The target is alpha-1,2-fucosyltransferase from Helicobacter.

Target sequence: MLNSKESTFLHIRRGDYLEGNWELGITYYRRALKELLKRVENPSIFVFCVDKDFARSFDIGYPVKIVQSDYSLHYEDMILMMHCKNAIIANSTYSWWAAYLNSNPHKLIIAPSPWIHSIQGSDNIIPESWIKVRSQK

Starting nanobody sequence: ELQLVESGGGLVQAGGSLTVSCAASGFTFRFSMMHWSRQAPGKERELVATIVTERFPAYADTVKGRFTISRDNAKNTLYLQMNSLKPEDTAMYYCARNSEDADELDYWGQGTQVTVSG

Folding the sequences together gives this model.
């Protein structure tokens, strides 16, 4: 995993598959992949998601590997995510910190915009060096 | 035990200023995204400000330029400085954090009342 070419974590937050709280759709992740591929050649994409069955149905038109952890908030998962070279994050505190603490000086971090639907200025949460991708369904 | 305790509310004249505080315990405060919400009588609760780290605040349009969210990670305390207060700001003010699993707002305390008289 960590020695993979242009290792990139992709986080699907637990709330996105819970009833009544789905905010990010597959379209966001496909847009994020498109932005990644403009800048990174042949990345290895590792999906972090608590629901492995949901993750297996997740099709962005590019090969992915589903990480064999039961919990995306587990410290071991955070360590793995922090050591990936790039990231596609959800509007999630967990993946935000995994991306922020990532020490790769050339990291490409792609984040959903707007970050919070009800606060138009919520994108101030997103560091300026990160790439914003539209989260509208 | 997770606790969020709001304080510092009160009665203030329109145009005045007030700072409310939230003391947090029972979780790793420095890694949490923290929020202020408010609820006026007969209205739904609305999110007014949010902050990640000490450096990344965000505000609802209705309070932008008047309110400042800040945090002291050493004291596990969240703040909301409210300036140029309007009668419309009258509400019960609550702090919140994102839950670790579902990334939803949870652990709302009793709140602190802010009343702005005109």
């Amino acid at each position: 995993m960590l020695n993979s070419k242009e290792s990139t974590f992709l986080h699907i937050r637990r709330g996105d598959y819970l009833e009544g709280n789905w905010e990010l759709g597959i379209t966001y992740y496909r847009r994020a992949l498109k932005e990644l591929l403009k800048r990174v050649e042949n990345p290895s994409i590792f999906v972090f998601c608590v629901d492995k069955d949901f993750a297996r149905s997740f099709d962005i038109g590019y090969p992915v590997k589903i990480v064999q952890s039961d919990y995306s908030l587990h410290y071991e998962d955070m360590i793995l995510m922090m050591h990936c070279k790039n990231a596609i994050i959800a509007n999630s505190t967990y993946s935000w910190w995994a991306a922020y603490l990532n020490s790769n000086p050339h990291k490409l971090i792609i984040a959903p915009s707007p970050w919070i639907h009800s606060i138009q200025g919520s994108d101030n949460i997103i560091p300026e060096s990160w790439i914003k991708v539209r989260s509208q369904k | 035990e997770l606790q969020l305790v709001e304080s510092g509310g009160g009665l203030v004249q329109a145009g005045g200023s007030l700072t409310v505080s939230c003391a947090a315990s029972g979780f790793t405060f420095r890694f949490s995204m923290m929020h202020w919400s408010r609820q006026a009588p007969g209205k739904e609760r609305e999110l007014v400000a949010t902050i990640v780290t000490e450096r990344f605040p965000a505000y609802a349009d209705t309070v932008k330029g008047r309110f400042t969210i800040s945090r002291d990670n050493a004291k596990n305390t969240l703040y909301l400085q409210m300036n140029s207060l309007k009668p419309e700001d009258t509400a019960m003010y609550y702090c919140a954090r994102n839950s670790e699993d579902a990334d939803e707002l949870d652990y709302w305390g009793q709140g602190t009342q802010v009343t702005v008289s005109g």

All structures and binding outcomes here are computed predictions, and none has been measured.

The first variant makes M33I in CDR1 of the starting nanobody, which serves as the reference until something beats it. Binder Met33 lies against target Thr93, Trp115 and Ile125. The substitution is predicted to impair binding and is not kept. The variant has no reliably placed complex, so its contacts are unknown. Isoleucine is also hydrophobic, but it is shorter and branches next to the backbone, so it may be unable to follow the path of a flexible methionine.

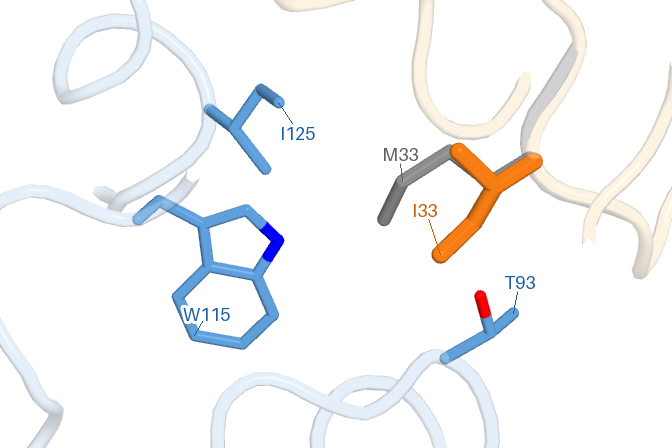
M33I laid onto the reference pose, with the old side chain in gray, the new one in orange, and target Thr93, Trp115 and Ile125 in blue. The close-ups each come from a single predicted structure, whose polar contacts are dashed; the text follows the consensus of the predictions, so the two can differ.

D103T changes a CDR3 aspartate that touches target Ser92 and hydrogen bonds to both the backbone and side chain of target Thr93. This variant is a poorer predicted binder, so Asp103 stays. No dependable pose emerges. Threonine can still hydrogen bond, but it lacks the reach and negative charge of a carboxylate, which plausibly matter near target Arg13 and Arg14.

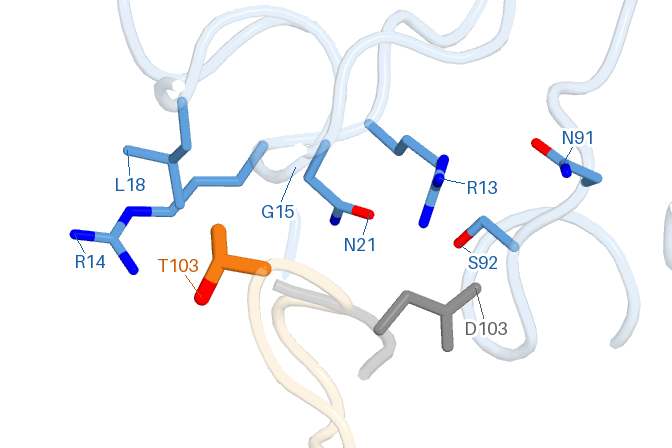
D103T superimposed on the reference pose, with target Arg13, Arg14, Gly15, Leu18, Asn21, Asn91 and Ser92.

In CDR1, F31S replaces a phenylalanine that rests against target Trp97 and also hydrogen bonds to it through the binder's backbone. The substitution is expected to reduce affinity and is dropped. The binding geometry becomes uncertain. Serine keeps the backbone atoms needed for the hydrogen bond, so the likelier loss is the broad nonpolar contact between the rings.

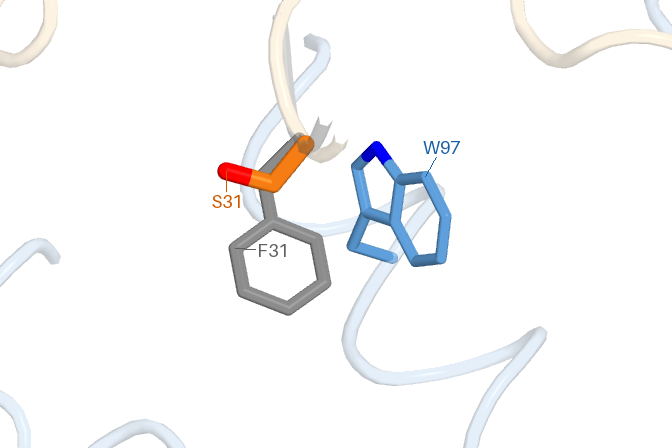
F31S overlaid on the reference pose beside target Trp97.

V52W puts a tryptophan in CDR2, where the binder's valine meets target Trp96 and Ile125. Predicted binding is impaired, and the reference is unchanged. The variant cannot be positioned with confidence. A reasonable guess is that an indole is too bulky for the space that valine occupies between these hydrophobic side chains.

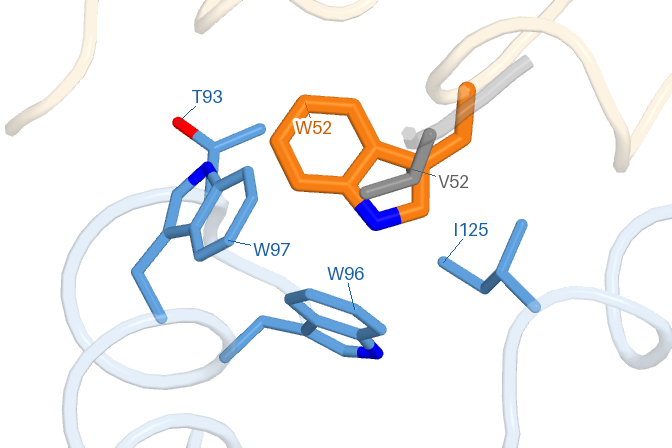
V52W with target Thr93, Trp96, Trp97 and Ile125.

F31Y adds a hydroxyl to the binder ring that sits on target Trp97. The result is a poorer predicted binder, and Phe31 is retained. There is no trustworthy pose to inspect, but an aromatic ring alone is apparently insufficient. The hydroxyl may crowd its surroundings or give up water without finding a partner.

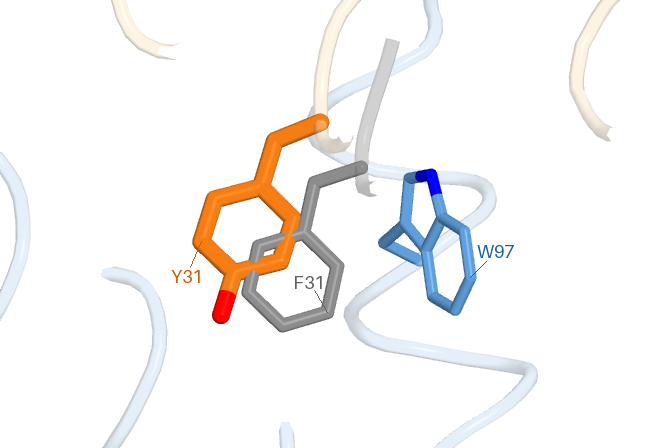
F31Y next to target Trp97.

P57T swaps out a CDR2 proline that only grazes target Asn124. This is predicted to improve binding by a large margin, and the variant becomes the reference. Thr57 itself makes just marginal contact with target Asn124 and Ile125. Elsewhere, binder Val52 gains contact with target Trp97, binder Thr53 loses contact with target Trp96, and binder Asp103 loses its hydrogen bond to the target's Thr93 backbone. These changes do not explain so large a gain. Proline restricts the backbone and has no amide hydrogen, so replacing it may let CDR2 settle into a more suitable shape.

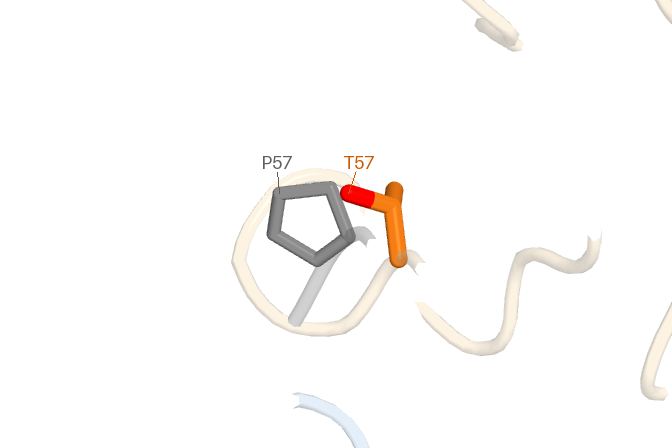
P57T, with no target residue near enough to be drawn.

With Thr57 in place, F56R alters the neighboring CDR2 residue, whose ring contacts target Trp96, Tyr100, Ile125 and Pro127. The substitution is expected to enhance affinity, so the reference now carries F56R/P57T. Arg56 still lies along target Ile125 and Pro127, and it adds a hydrogen bond to the backbone of target Asn124 and a salt bridge with target Glu128. The backbone of binder Thr57 also gains a hydrogen bond to Asn124. Arginine probably suits this spot because its aliphatic stem preserves some packing while its tip engages polar groups.

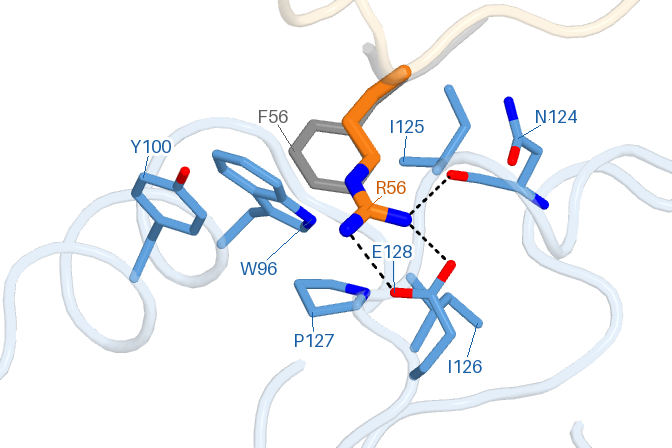
F56R among target Trp96, Tyr100, Asn124, Ile125, Ile126, Pro127 and Glu128.

M33I is now tested on this reference, where the binder's methionine touches target Thr93 and Trp115. The variant is a far poorer predicted binder and is discarded. As before, it has no credible pose. The CDR2 substitutions evidently do not make isoleucine acceptable, which supports the idea that this site needs the length or flexibility of methionine.

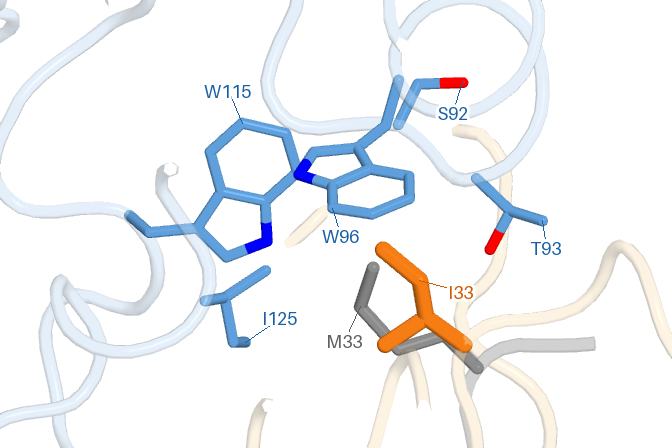
M33I with target Ser92, Thr93, Trp96, Trp115 and Ile125.

R56Y exchanges the binder arginine that bonds to target Asn124 and Glu128 and leans on Ile125 and Pro127. Predicted binding is about the same, so Arg56 remains. Tyrosine contacts target Trp96, Tyr100, Ile125 and Pro127, as phenylalanine did. Binder Ala58 gains contact with target Ile125, while the hydrogen bond from binder Thr57 to target Asn124 disappears. The salt bridge therefore looks dispensable. Tyrosine and arginine both combine a packing surface with a polar end, which may be what this position favors, although no hydrogen bond appears for the tyrosine hydroxyl.

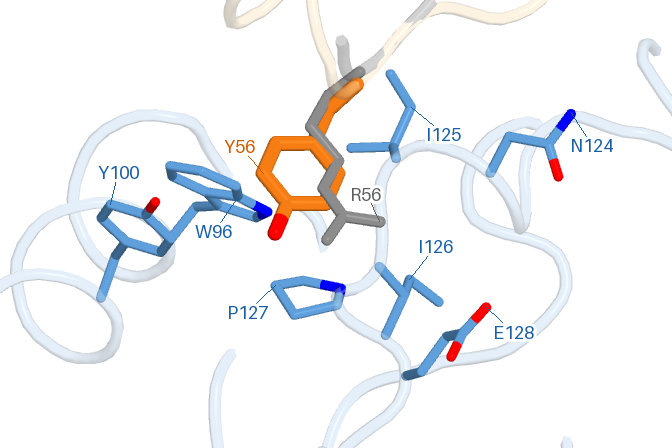
R56Y surrounded by target Trp96, Tyr100, Asn124, Ile125, Ile126, Pro127 and Glu128.

In CDR3, A102G removes the methyl group of an alanine that just brushes target Arg13. Expected affinity is essentially unchanged, and the substitution is not adopted. Glycine makes only faint contact with target Arg13, Trp22 and Asn91, suggesting that neither residue contributes much at this position.

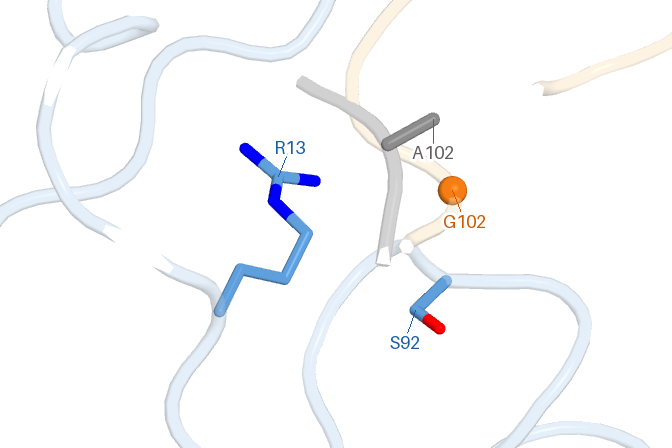
A102G near target Arg13 and Ser92.

L105V shortens the CDR3 leucine that rests on target Trp22. This variant is a comparable predicted binder, and the reference keeps Leu105. Valine has no persistent target contact, and binder His35 and Thr50 lose their contacts with target Trp22 and Ile125, respectively. Meanwhile, binder Glu100 forms backbone hydrogen bonds to target Ser92 and Thr93 and settles against target Tyr94. The new interactions may offset the lost ones.

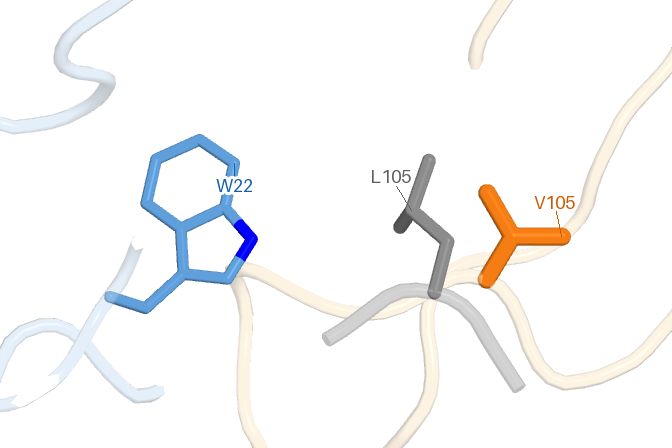
L105V beside target Trp22.

F31Y is next made in the F56R/P57T background, where binder Phe31 still has its packing and backbone hydrogen bond with target Trp97. It is predicted to impair binding and is left out. This time a pose is available, in which tyrosine keeps both interactions while binder Thr50 loses contact with target Ile125. The local contacts do not explain the decline, but tyrosine fares worse than phenylalanine in both backgrounds, consistent with a cost for the extra hydroxyl.

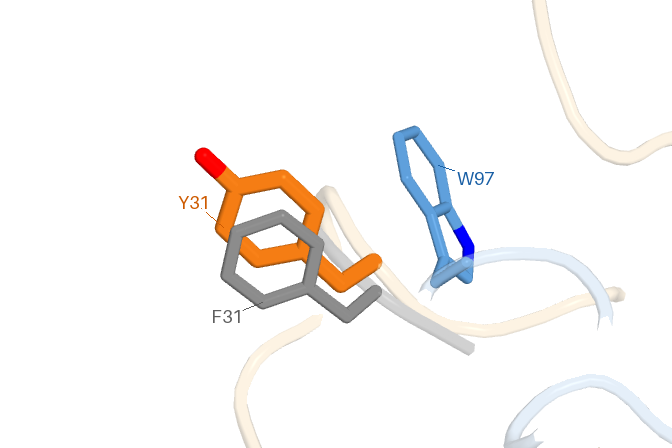
F31Y and target Trp97.

R30Y changes the adjacent CDR1 residue, an arginine in only glancing contact with target Trp97. The substitution is expected to reduce affinity, so Arg30 stays. Tyrosine is equally peripheral and gains no real packing on the tryptophan. Binder Ala102 picks up contact with target Arg13, and binder His35 loses target Trp22. The cause is unclear, though an indirect effect on loop shape or charge is possible.

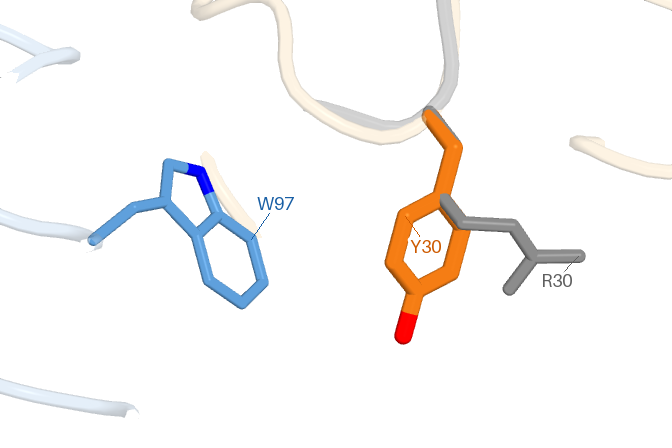
R30Y shown with target Trp97.

L105N puts a polar amide in place of the binder leucine that contacts target Trp22. This gives a poorer predicted binder and is not carried forward. The nanobody shifts on the target, leaving Asn105 in slight contact with target Asp16. Binder His35 loses target Trp22, and a salt bridge that the reference makes between binder Asp103 and target Arg13 breaks. Since valine gives up the Trp22 contacts without a net penalty, the shift and the broken salt bridge are the more likely causes.

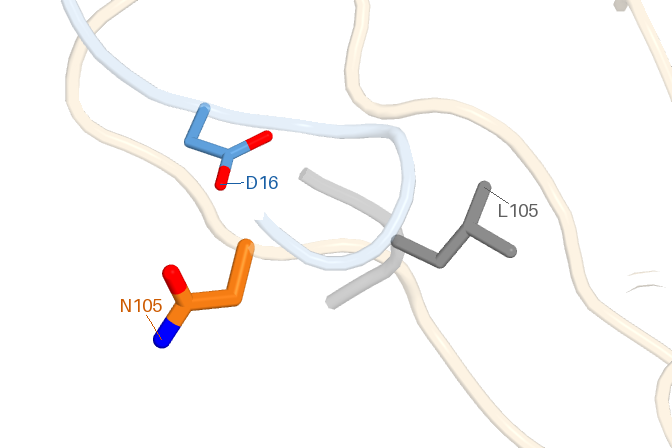
L105N with target Asp16, the reference binder laid onto the new pose.

L105F tries a larger, aromatic side chain in place of that same leucine on target Trp22. Binding is predicted to be impaired, and Leu105 is kept. The pose moves here too, and the ring ends up against target Asp16. Binder Ser99 gains a backbone hydrogen bond to target Arg13, but binder Asp103 loses both its packing and its salt bridge with that arginine, and binder Thr50 loses target Ile125. Two chemically different substitutions thus share a displaced pose and a lost salt bridge, suggesting that position 105 helps set how CDR3 meets the target.

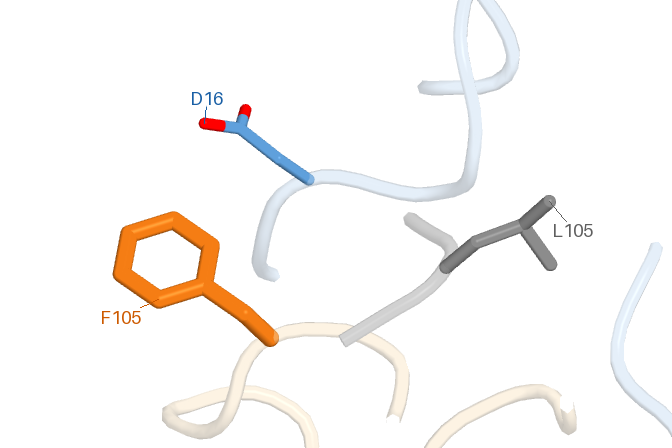
L105F with target Asp16, the reference binder superimposed on the new pose.

V52I adds one carbon to the CDR2 valine, which in this reference contacts target Trp96, Trp97 and Ile125. The substitution is predicted to improve binding and is kept. Isoleucine touches the same residues, so the gain probably comes from filling the existing hydrophobic space more snugly. Together with the tryptophan result in the starting background, this suggests room for a little extra volume but not for a large ring system.

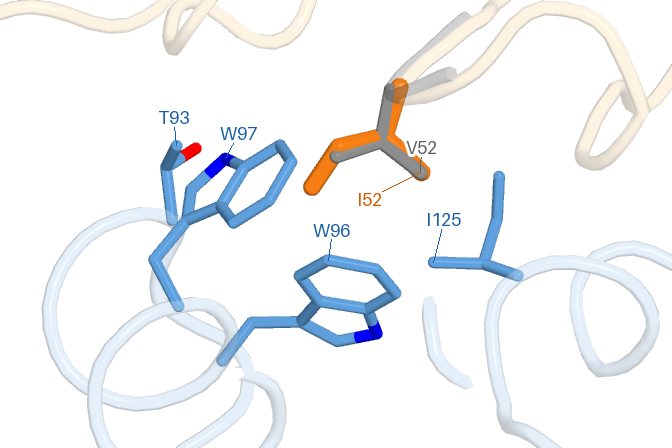
V52I among target Thr93, Trp96, Trp97 and Ile125.

The best design overall is V52I/F56R/P57T. It is a far better predicted binder than the starting nanobody, and its interface is modelled with moderate confidence.

Final nanobody sequence: ELQLVESGGGLVQAGGSLTVSCAASGFTFRFSMMHWSRQAPGKERELVATIITERRTAYADTVKGRFTISRDNAKNTLYLQMNSLKPEDTAMYYCARNSEDADELDYWGQGTQVTVSG

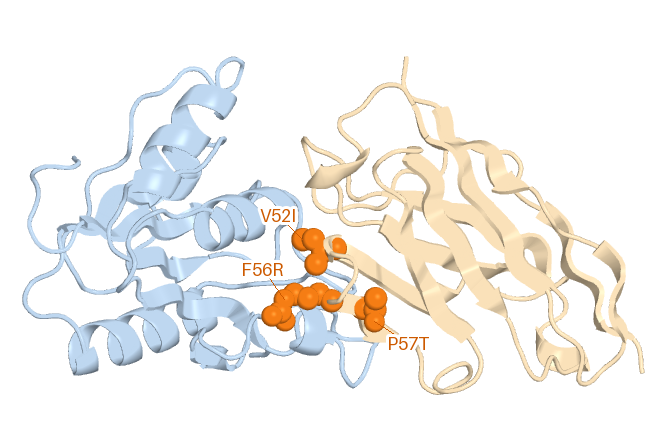
The whole final complex, with the target in pale blue, the binder in pale orange, and the V52I/F56R/P57T side chains as orange spheres.

Against this target, the predictions favor close hydrophobic packing around its Trp96, Trp97 and Ile125. On the binder, that means phenylalanine at 31 against Trp97 and a medium aliphatic side chain at 52, with isoleucine the best of those tried. Binder Met33 is preferred for reaching target Thr93 and Trp115. Binder His35, Leu47, Thr50, Thr53 and Ala58 extend the contact surface, but their preferences are untested.

Near target Asn124 to Glu128, the predictions favor threonine over proline at binder position 57, and a side chain at 56 that packs and carries a polar end, either arginine or tyrosine. In the final model, Arg56 contacts target Trp96, Ile125 and Pro127 and bonds to the Asn124 backbone, without the Glu128 salt bridge. In CDR3, the favored arrangement pairs binder Asp103 with target Arg13 and keeps leucine or valine at 105.

The binder substitutions to avoid, as far as these predictions go, are serine or tyrosine at 31, isoleucine at 33, tryptophan at 52, threonine at 103, and asparagine or phenylalanine at 105. Tyrosine at 30 is also disfavored, and like position 57 it shows that a residue with little direct contact can still affect predicted affinity.